# Designing a minibinder against an IF-2 N-terminal domain-containing protein

The target was a bacterial protein annotated as containing a translation initiation factor IF-2 N-terminal domain, and the sequence used may be just one domain of it.

Target sequence: MTQPTTVETIAKKYSMSTDEFISLGSKLALKEKKKNFQIEKIEILARYSAETANELQQKIKEGTVPEHPAWEDFIEIQNIEAEIKEIESDIKTL

Starting 86-residue minibinder: MSQEEIKELLRQLSRLTWELLKRVEAGERNGRSGMTEEDRRIEAAAREVLAILKANEHIMTRKHRRTFKRLQEIFDEIMRRFRAMQ

This is the structural model for those sequences.
């Protein structure tokens, strides 16, 4: 059995309904998760002096970076971008 | 199959798709018609790894499954490009 009085009590303290408080908290948690993915993407791109995934792909094609692990890192960036899009979609539902 | 074996197969698929990508782009640049014998050998190797991974998709982590999905998409696009070369 949940004890919603704690969340309800805290929400009321800040002049929010329980639903408003949960929605805001969930949204903020997802924004933090998105930020962490964005940082990870930036860190990967920085290894190759690239600003975008497309720039990294160009560097791989041109042979100006080692294709391994650059190709695997490019795939990882695409996965990170998909995670970010999913988070953005979820935020819209809150 | 172990998580390390899946990771290694994904690494192999990544290398095979990269090689096929280089080859389709070279074929397009040079106006070549269709796949060479070596292109077909690499395709066959990639399809073999894809089949093993597909049979084990249910035990993949979320990260590995997303990577697998992306590599499948890349492979399919490469094959479409080879077919477009007539």
């Amino acid at each position: 059995m949940t004890q919603p009085t704690t969340v309800e009590t805290i929400a009321k303290k800040y002049s929010m309904s329980t639903d408003e408080f949960i929605s805001l908290g969930s949204k903020l948690a997802l924004k933090e998760k998105k930020k962490n993915f964005q940082i990870e993407k930036i860190e990967i791109l920085a290894r190759y002096s690239a600003e975008t995934a497309n720039e990294l792909q160009q560097k791989i094609k041109e042979g100006t970076v080692p294709e391994h692990p650059a190709w695997e890192d490019f795939i990882e960036i695409q996965n990170i971008e998909a995670e970010i899009k999913e988070i953005e979609s979820d935020i819209k539902t809150l | 199959m172990s998580q390390e074996e899946i990771k290694e197969l994904l690494r192999q698929l990544s290398r095979l798709t990269w090689e096929l990508l280089k080859r389709v782009e070279a074929g397009e640049r040079n106006g070549r018609s269709g796949m060479t014998e070596e292109d077909r050998r690499i395709e066959a190797a990639a399809r073999e790894v894809l089949a093993i991974l597909k049979a084990n998709e249910h035990i993949m982590t979320r990260k590995h499954r997303r990577t697998f999905k992306r590599l499948q998409e890349i492979f399919d696009e490469i094959m479409r490009r080879f077919r477009a070369m007539q």

The site was mostly helical and strongly acidic. Target residues E67, H68 and W71 faced binder helix 1, while target I75, N79, E83 and E86 faced binder helix 3. All structures and binding outcomes were computed, and none was tested experimentally. Each mutant was compared with the parent sequence, the best design up to that point.

## Charged edges and the surface around target H68

E25H, R62H and K63T together were strongly disfavored by the calculation, which found no reliable pose. In the parent, binder E25 had paired with target K61, and binder R62 with target E83 and E86, while binder K63 only grazed target E76. Histidine, short and mostly neutral, was probably a poor substitute in those salt bridges.

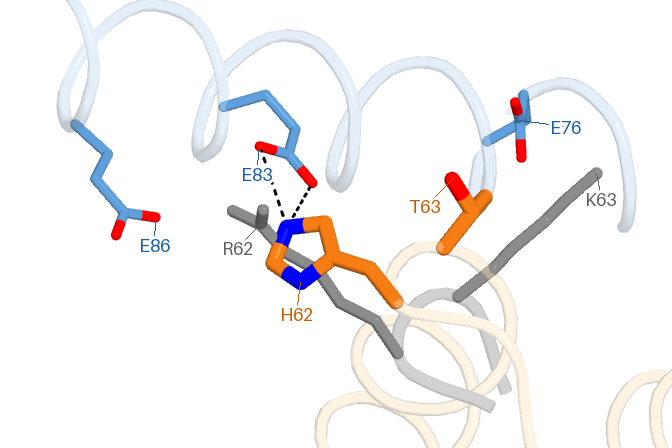
Binder R62H and K63T near target E76, E83 and E86, with old side chains gray, new ones orange and target residues blue. Throughout, dashed lines are the polar contacts of just the one model drawn; the text goes by what most predictions agree on, which may be fewer bonds.

With L21E and K22E, predicted affinity was far lower and the binder could not be placed with confidence. Binder L21 had rested on target W71, and binder K22 had formed a salt bridge with target E67. Burying one charge and reversing another could each have been costly.

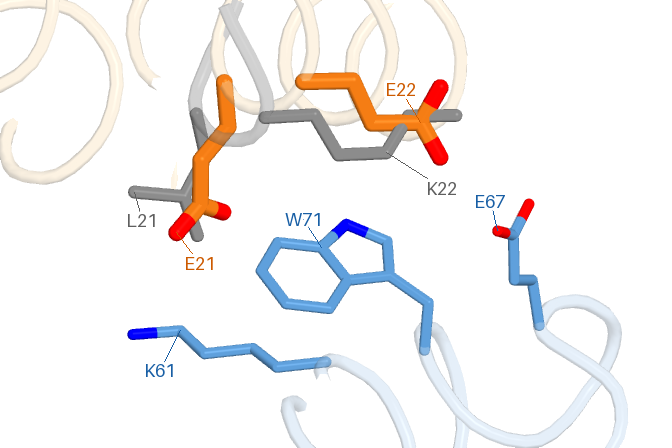
Binder L21E and K22E with target K61, E67 and W71.

R15Y with E25D was predicted to strengthen binding, and both were carried forward. Binder Y15 packed against target H68 as the arginine had, perhaps more snugly with its flat ring. Binder D25 did not hold the salt bridge to target K61 in this model, and binder E19 came near the like-charged target E67, so the contacts did not clearly explain the gain.

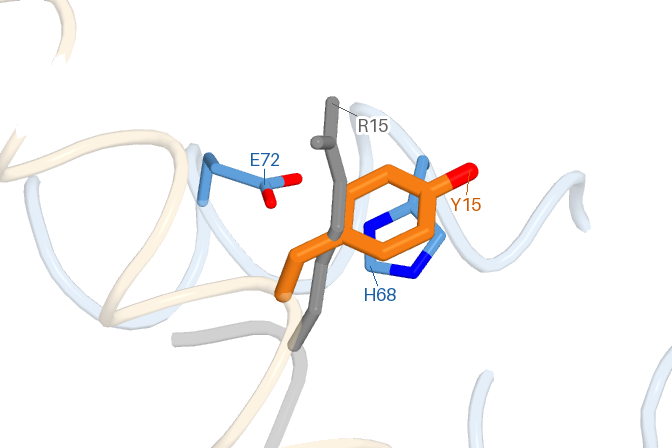
Binder R15Y beside target H68 and E72.

## Helix 3 and the target's acidic face

The predicted effect of R66L with T67A was negative. Binder L66 still packed on target N79 and E83, but lacked the arginine's contact with target A82 and its salt bridges to target E83 and E86. Binder A67 could not hydrogen-bond to target N79 as the threonine had. Packing alone seemed insufficient on this polar surface.

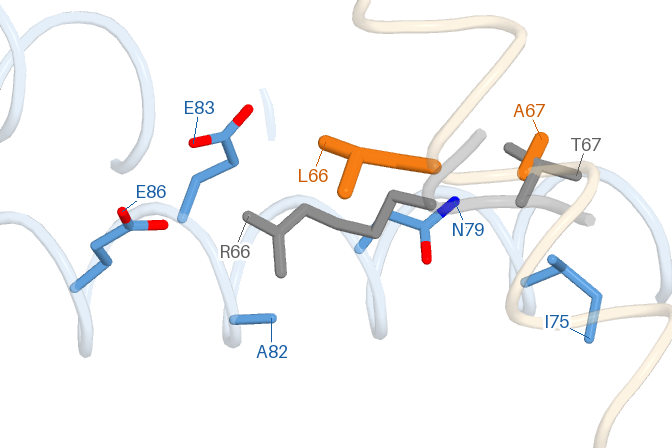
Binder R66L and T67A with target I75, N79, A82, E83 and E86.

R62W and R66S lowered predicted affinity. Both binder arginines had formed salt bridges with target E83 and E86. Binder W62 packed against and hydrogen-bonded to target E83, but binder S66 hardly reached target N79, and neither offered a countercharge.

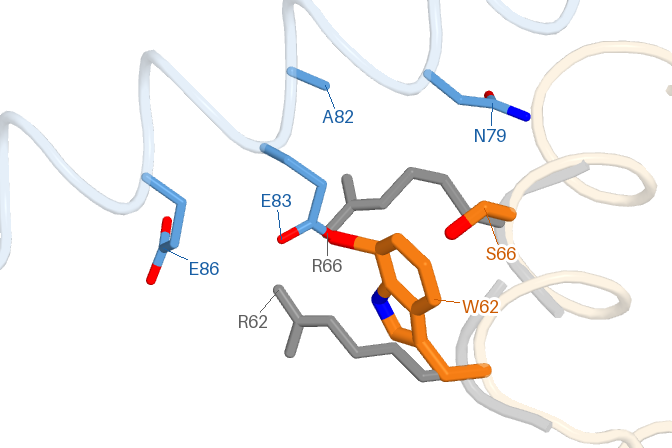
Binder R62W and R66S facing target N79, A82, E83 and E86.

With K63I and I74A, the modelled interface deteriorated sharply, leaving no dependable pose. Binder K63 had paired with target E76 in the parent, and binder I74 had packed on target W71. Either the missing charge or the shrunken hydrophobic side chain could have been responsible.

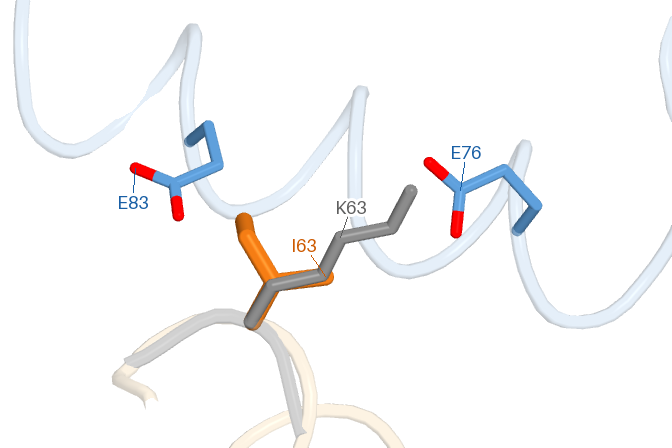
Binder K63I, laid onto the parent's pose, near target E76 and E83.

R11I with K63E was disfavored by the calculation. Binder R11 had only brushed target E72, and the isoleucine made no lasting contact. Binder E63 lost the lysine's salt bridge to target E76, plausibly because the two acids repelled each other. Binder S14 also stopped packing on target E72.

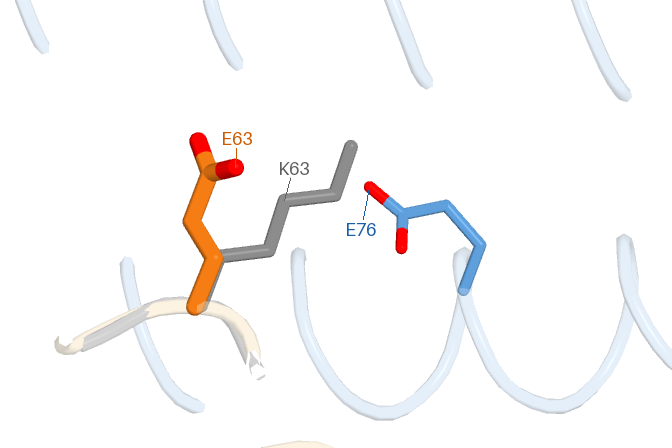
Binder K63E and target E76.

S14K and R66K were predicted to weaken binding. Binder K14 kept a backbone hydrogen bond to target W71 and packing on target E72, but lost the serine's other hydrogen bonds to them. Binder K66 paired with target E86 but no longer with E83, and left target N79 and A82 uncovered. Lysine apparently could not match arginine's broad guanidinium group.

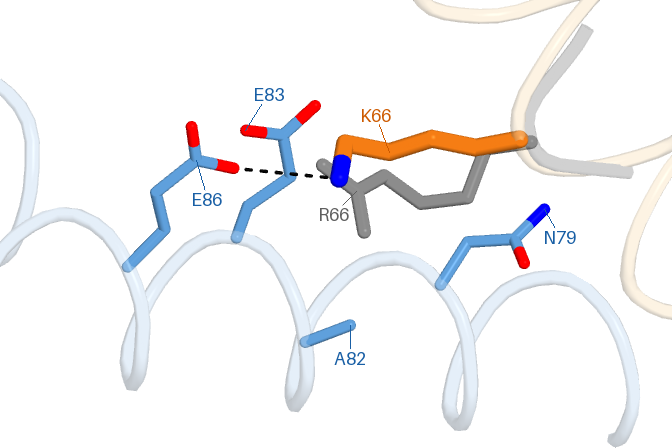
Binder R66K with target N79, A82, E83 and E86.

K22E, R62V and R70A had a large negative predicted effect, and no convincing complex emerged. The mutations removed binder K22's salt bridge to target E67, binder R62's to target E83 and E86, and binder R70's contacts with target I75 and Q78. So much positive charge was lost that no single position could be blamed.

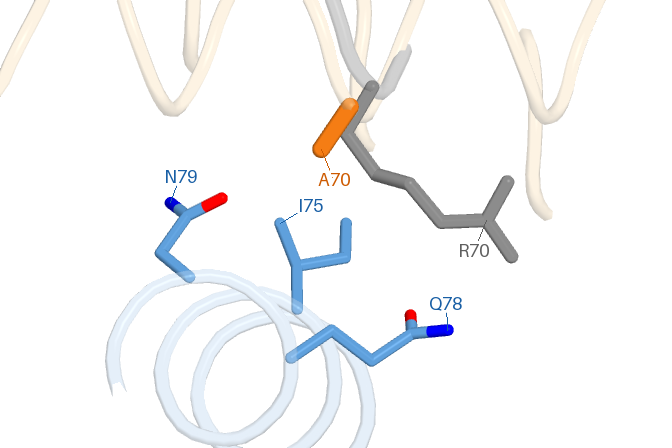
Binder R70A near target I75, Q78 and N79.

## Around target I75 and W71

With R70T and L71S, the modelled interface improved, and this mutant became the parent sequence. Binder R70 had packed on target I75 and hydrogen-bonded to target Q78. The threonine packed on both and hydrogen-bonded to target N79, its methyl and hydroxyl seemingly suiting this mixed surface. Binder S71 skimmed target I75, where the leucine had made no steady contact. Binder T17 gained a hydrogen bond to target W71 as binder S14 lost one.

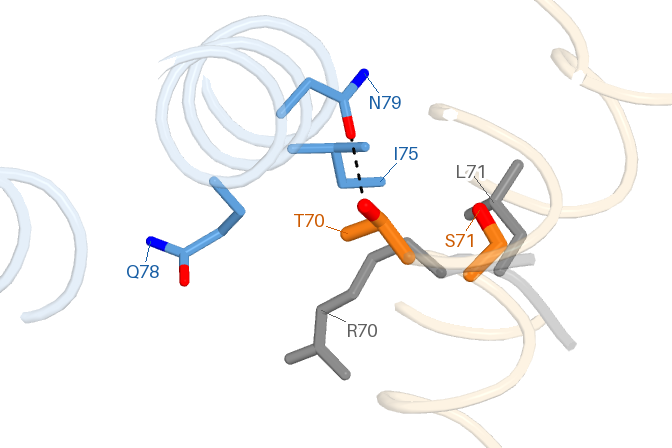
Binder R70T and L71S with target I75, Q78 and N79.

S14N with I74F was heavily disfavored by the calculation and gave no trustworthy pose. Binder S14 had sat against target W71 and E72, and binder I74 against target W71 and I75. Both replacements were larger and may have crowded a close fit.

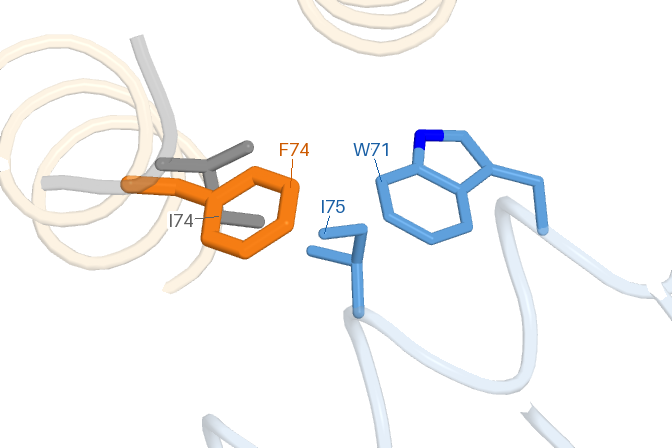
Binder I74F beside target W71 and I75.

For W18V, D25N and R62K, predicted affinity was much lower, with no well-defined complex. Binder W18 had spanned target I60, E67, H68 and W71 and hydrogen-bonded to target E67, a reach valine could hardly match. The parent's salt bridges from binder D25 to target K61 and from binder R62 to target E83 and E86 were also at stake.

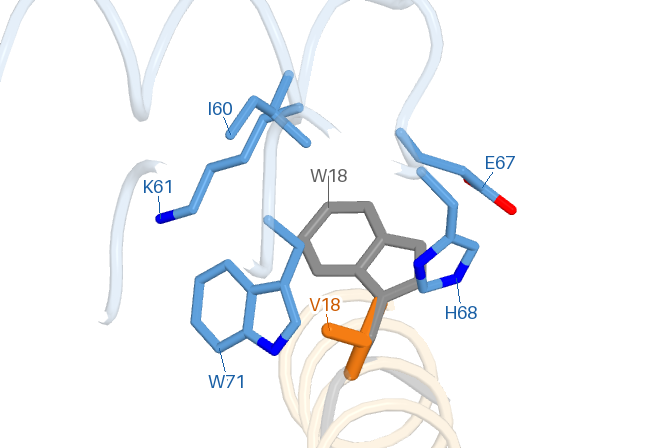
Binder W18V, laid onto the parent's pose, with target I60, K61, E67, H68 and W71.

Y15R and I74T were predicted to weaken binding greatly, and the pose became uncertain. Binder Y15 had packed on target H68, but so had arginine in the starting design. Suspicion therefore fell more on I74T, which put a smaller, polar side chain where isoleucine had met target W71 and I75.

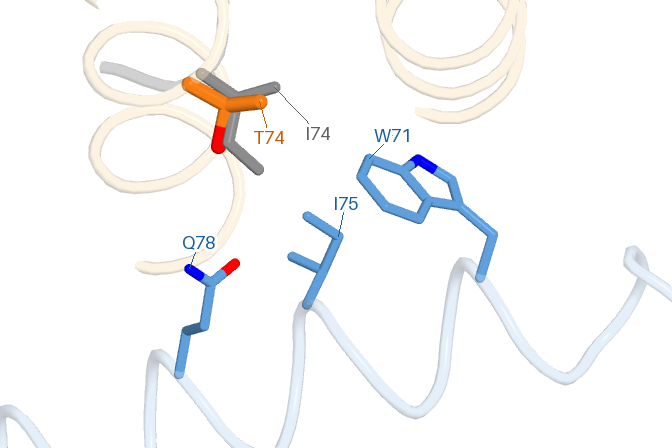
Binder I74T near target W71, I75 and Q78.

With S14E and Y15L, the modelled interface deteriorated markedly. Binder E14 kept the backbone hydrogen bond to target W71 and packed on target I75, but replaced the serine's hydrogen bond to target E72 with a close approach of like charges. Binder L15 still touched target H68, while binder T17 lost its hydrogen bond to target W71. Repulsion was a likely contributor.

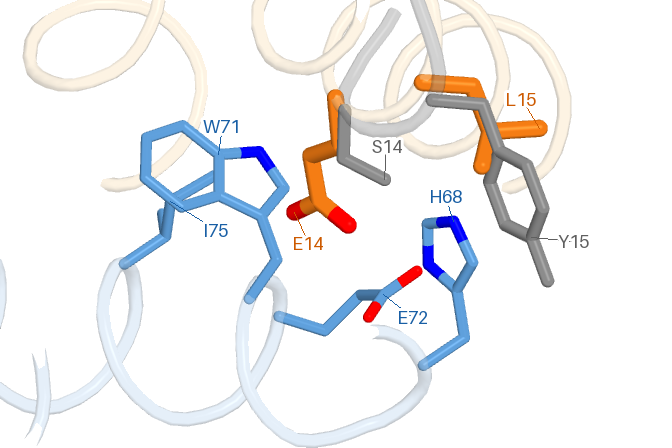
Binder S14E and Y15L with target H68, W71, E72 and I75.

The predicted effect of Y15N, R62V and K63E was strongly negative, without a credible pose. The ring of binder Y15 had lain on target H68, and binder R62 and K63 had paired with target E83, E86 and E76. Removing both positive charges and adding a negative one probably suited this acidic face badly.

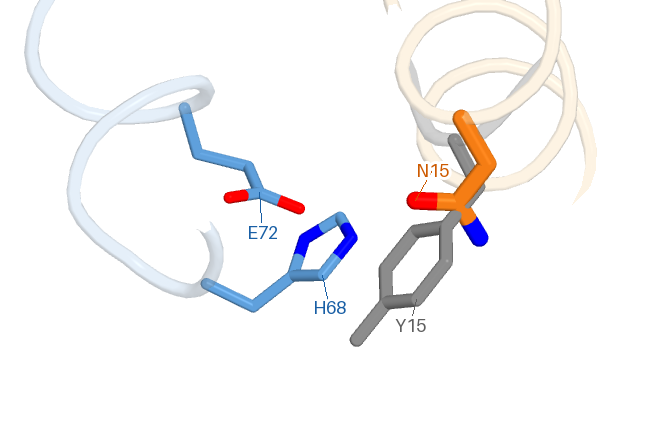
Binder Y15N beside target H68 and E72.

R62N with I74L gave far lower predicted affinity, and the binder's placement was again unresolved. Asparagine could not supply binder R62's salt bridges to target E83 and E86. Leucine kept binder position 74 hydrophobic but changed the branching presented to target W71 and I75, which may also have mattered.

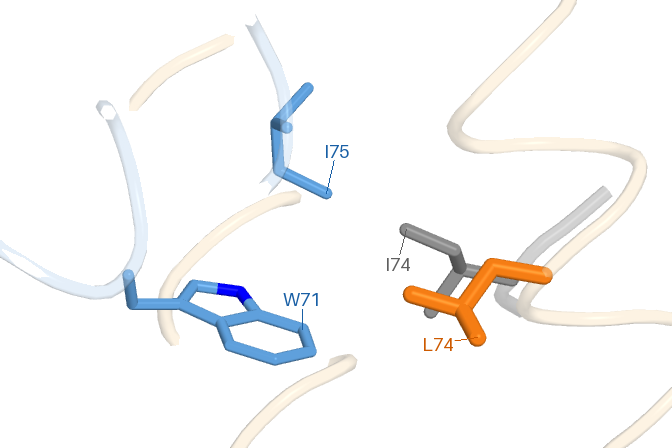
Binder I74L with target W71 and I75.

## Target F37 and I80, and the periphery

S2T, R32D and K63L were favored by the calculation, and all passed into the parent sequence. Binder loop positions 2 and 32 had no steady target contact before or after. Binder L63 traded the lysine's salt bridge to target E76 for packing on target F37, N79, I80 and E83, making this partly hydrophobic patch the likeliest source of the gain.

Helix 1 changed its contacts too. Binder R11 gained salt bridges to target D73 and E76, and binder E19 a hydrogen bond to target H68. Binder S14 lost its hydrogen bond to target E72, and binder T17 and L21 lost their hold on target W71.

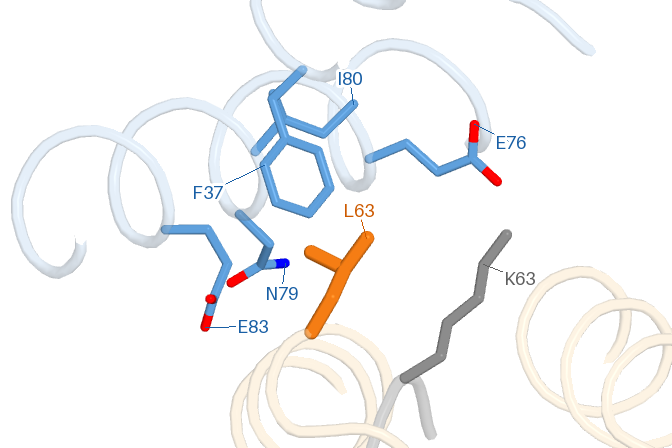
Binder K63L with target F37, E76, N79, I80 and E83.

Y15F and L63F were predicted to weaken binding substantially. Binder F15 packed on target H68 and E72 like the tyrosine, and binder F63 kept the leucine's partners while adding target E76. Binder R62 lost packing on target E83 and a salt bridge to target D90, although binder R66 gained one to target E86 and binder T67 hydrogen-bonded to target N79. Extra bulk or the missing hydroxyl may have hurt, but the contacts did not explain so large a drop.

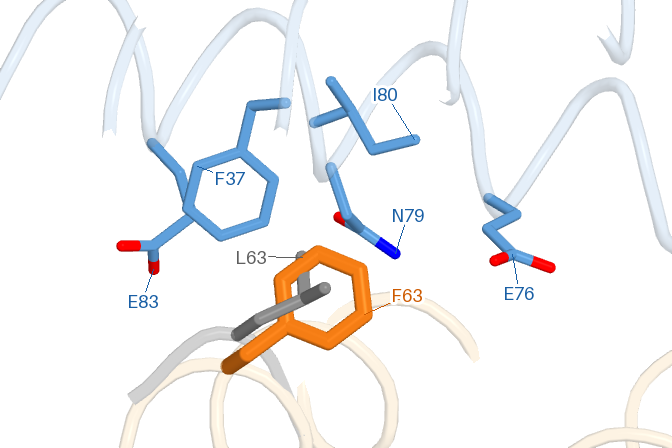
Binder L63F with target F37, E76, N79, I80 and E83.

T17L with R80A left predicted affinity essentially unchanged, and neither was kept. Binder T17 had only grazed target W71, and the leucine made no steady contact. Binder position 80 stayed clear of the target throughout. Binder T70 stopped packing on target I75, at no evident net cost.

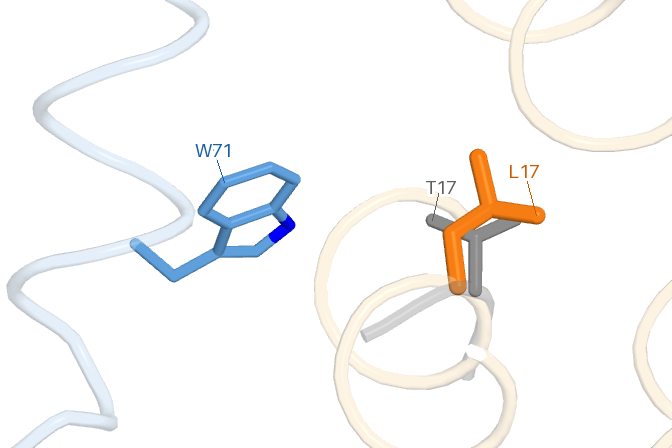
Binder T17L near target W71.

## The interface as a whole

The best design carried S2T, R15Y, E25D, R32D, K63L, R70T and L71S. Its interface was modelled with confidence, and its predicted binding was far stronger than the starting design's.

Final sequence: MTQEEIKELLRQLSYLTWELLKRVDAGERNGDSGMTEEDRRIEAAAREVLAILKANEHIMTRLHRRTFKTSQEIFDEIMRRFRAMQ

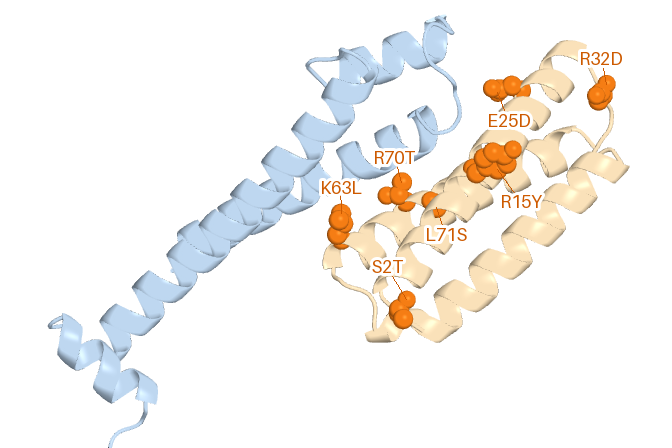
The final complex, with the target pale blue, the binder pale orange and side chains that differ from the start as orange spheres.

Because mutations always came in groups, the preferences at individual positions were inferences. On binder helix 1, the predictions favored a large aromatic, W18, across target I60, E67, H68 and W71, with tyrosine at 15 against target H68 and E72 and a small serine at 14. Positive binder residues flanked these, K22 meeting target E67 and R11 meeting target D73 and E76.

On binder helix 3, the predictions favored arginines at 62 and 66 against the acidic patch of target E83, E86 and D90, leucine at 63 on target F37 and I80, and threonine at 70 by target I75 and N79. Binder I74 was not among the final steady contacts, yet every mutant that replaced it fared far worse in the calculation.

The predictions argued against acids at binder positions 14, 22 and 63, against enlarging S14 or shrinking W18, and against replacing either helix 3 arginine at 62 or 66, even with lysine. Hydrophobicity alone did not appear sufficient at binder position 63, where isoleucine and phenylalanine both occurred in strongly disfavored mutants.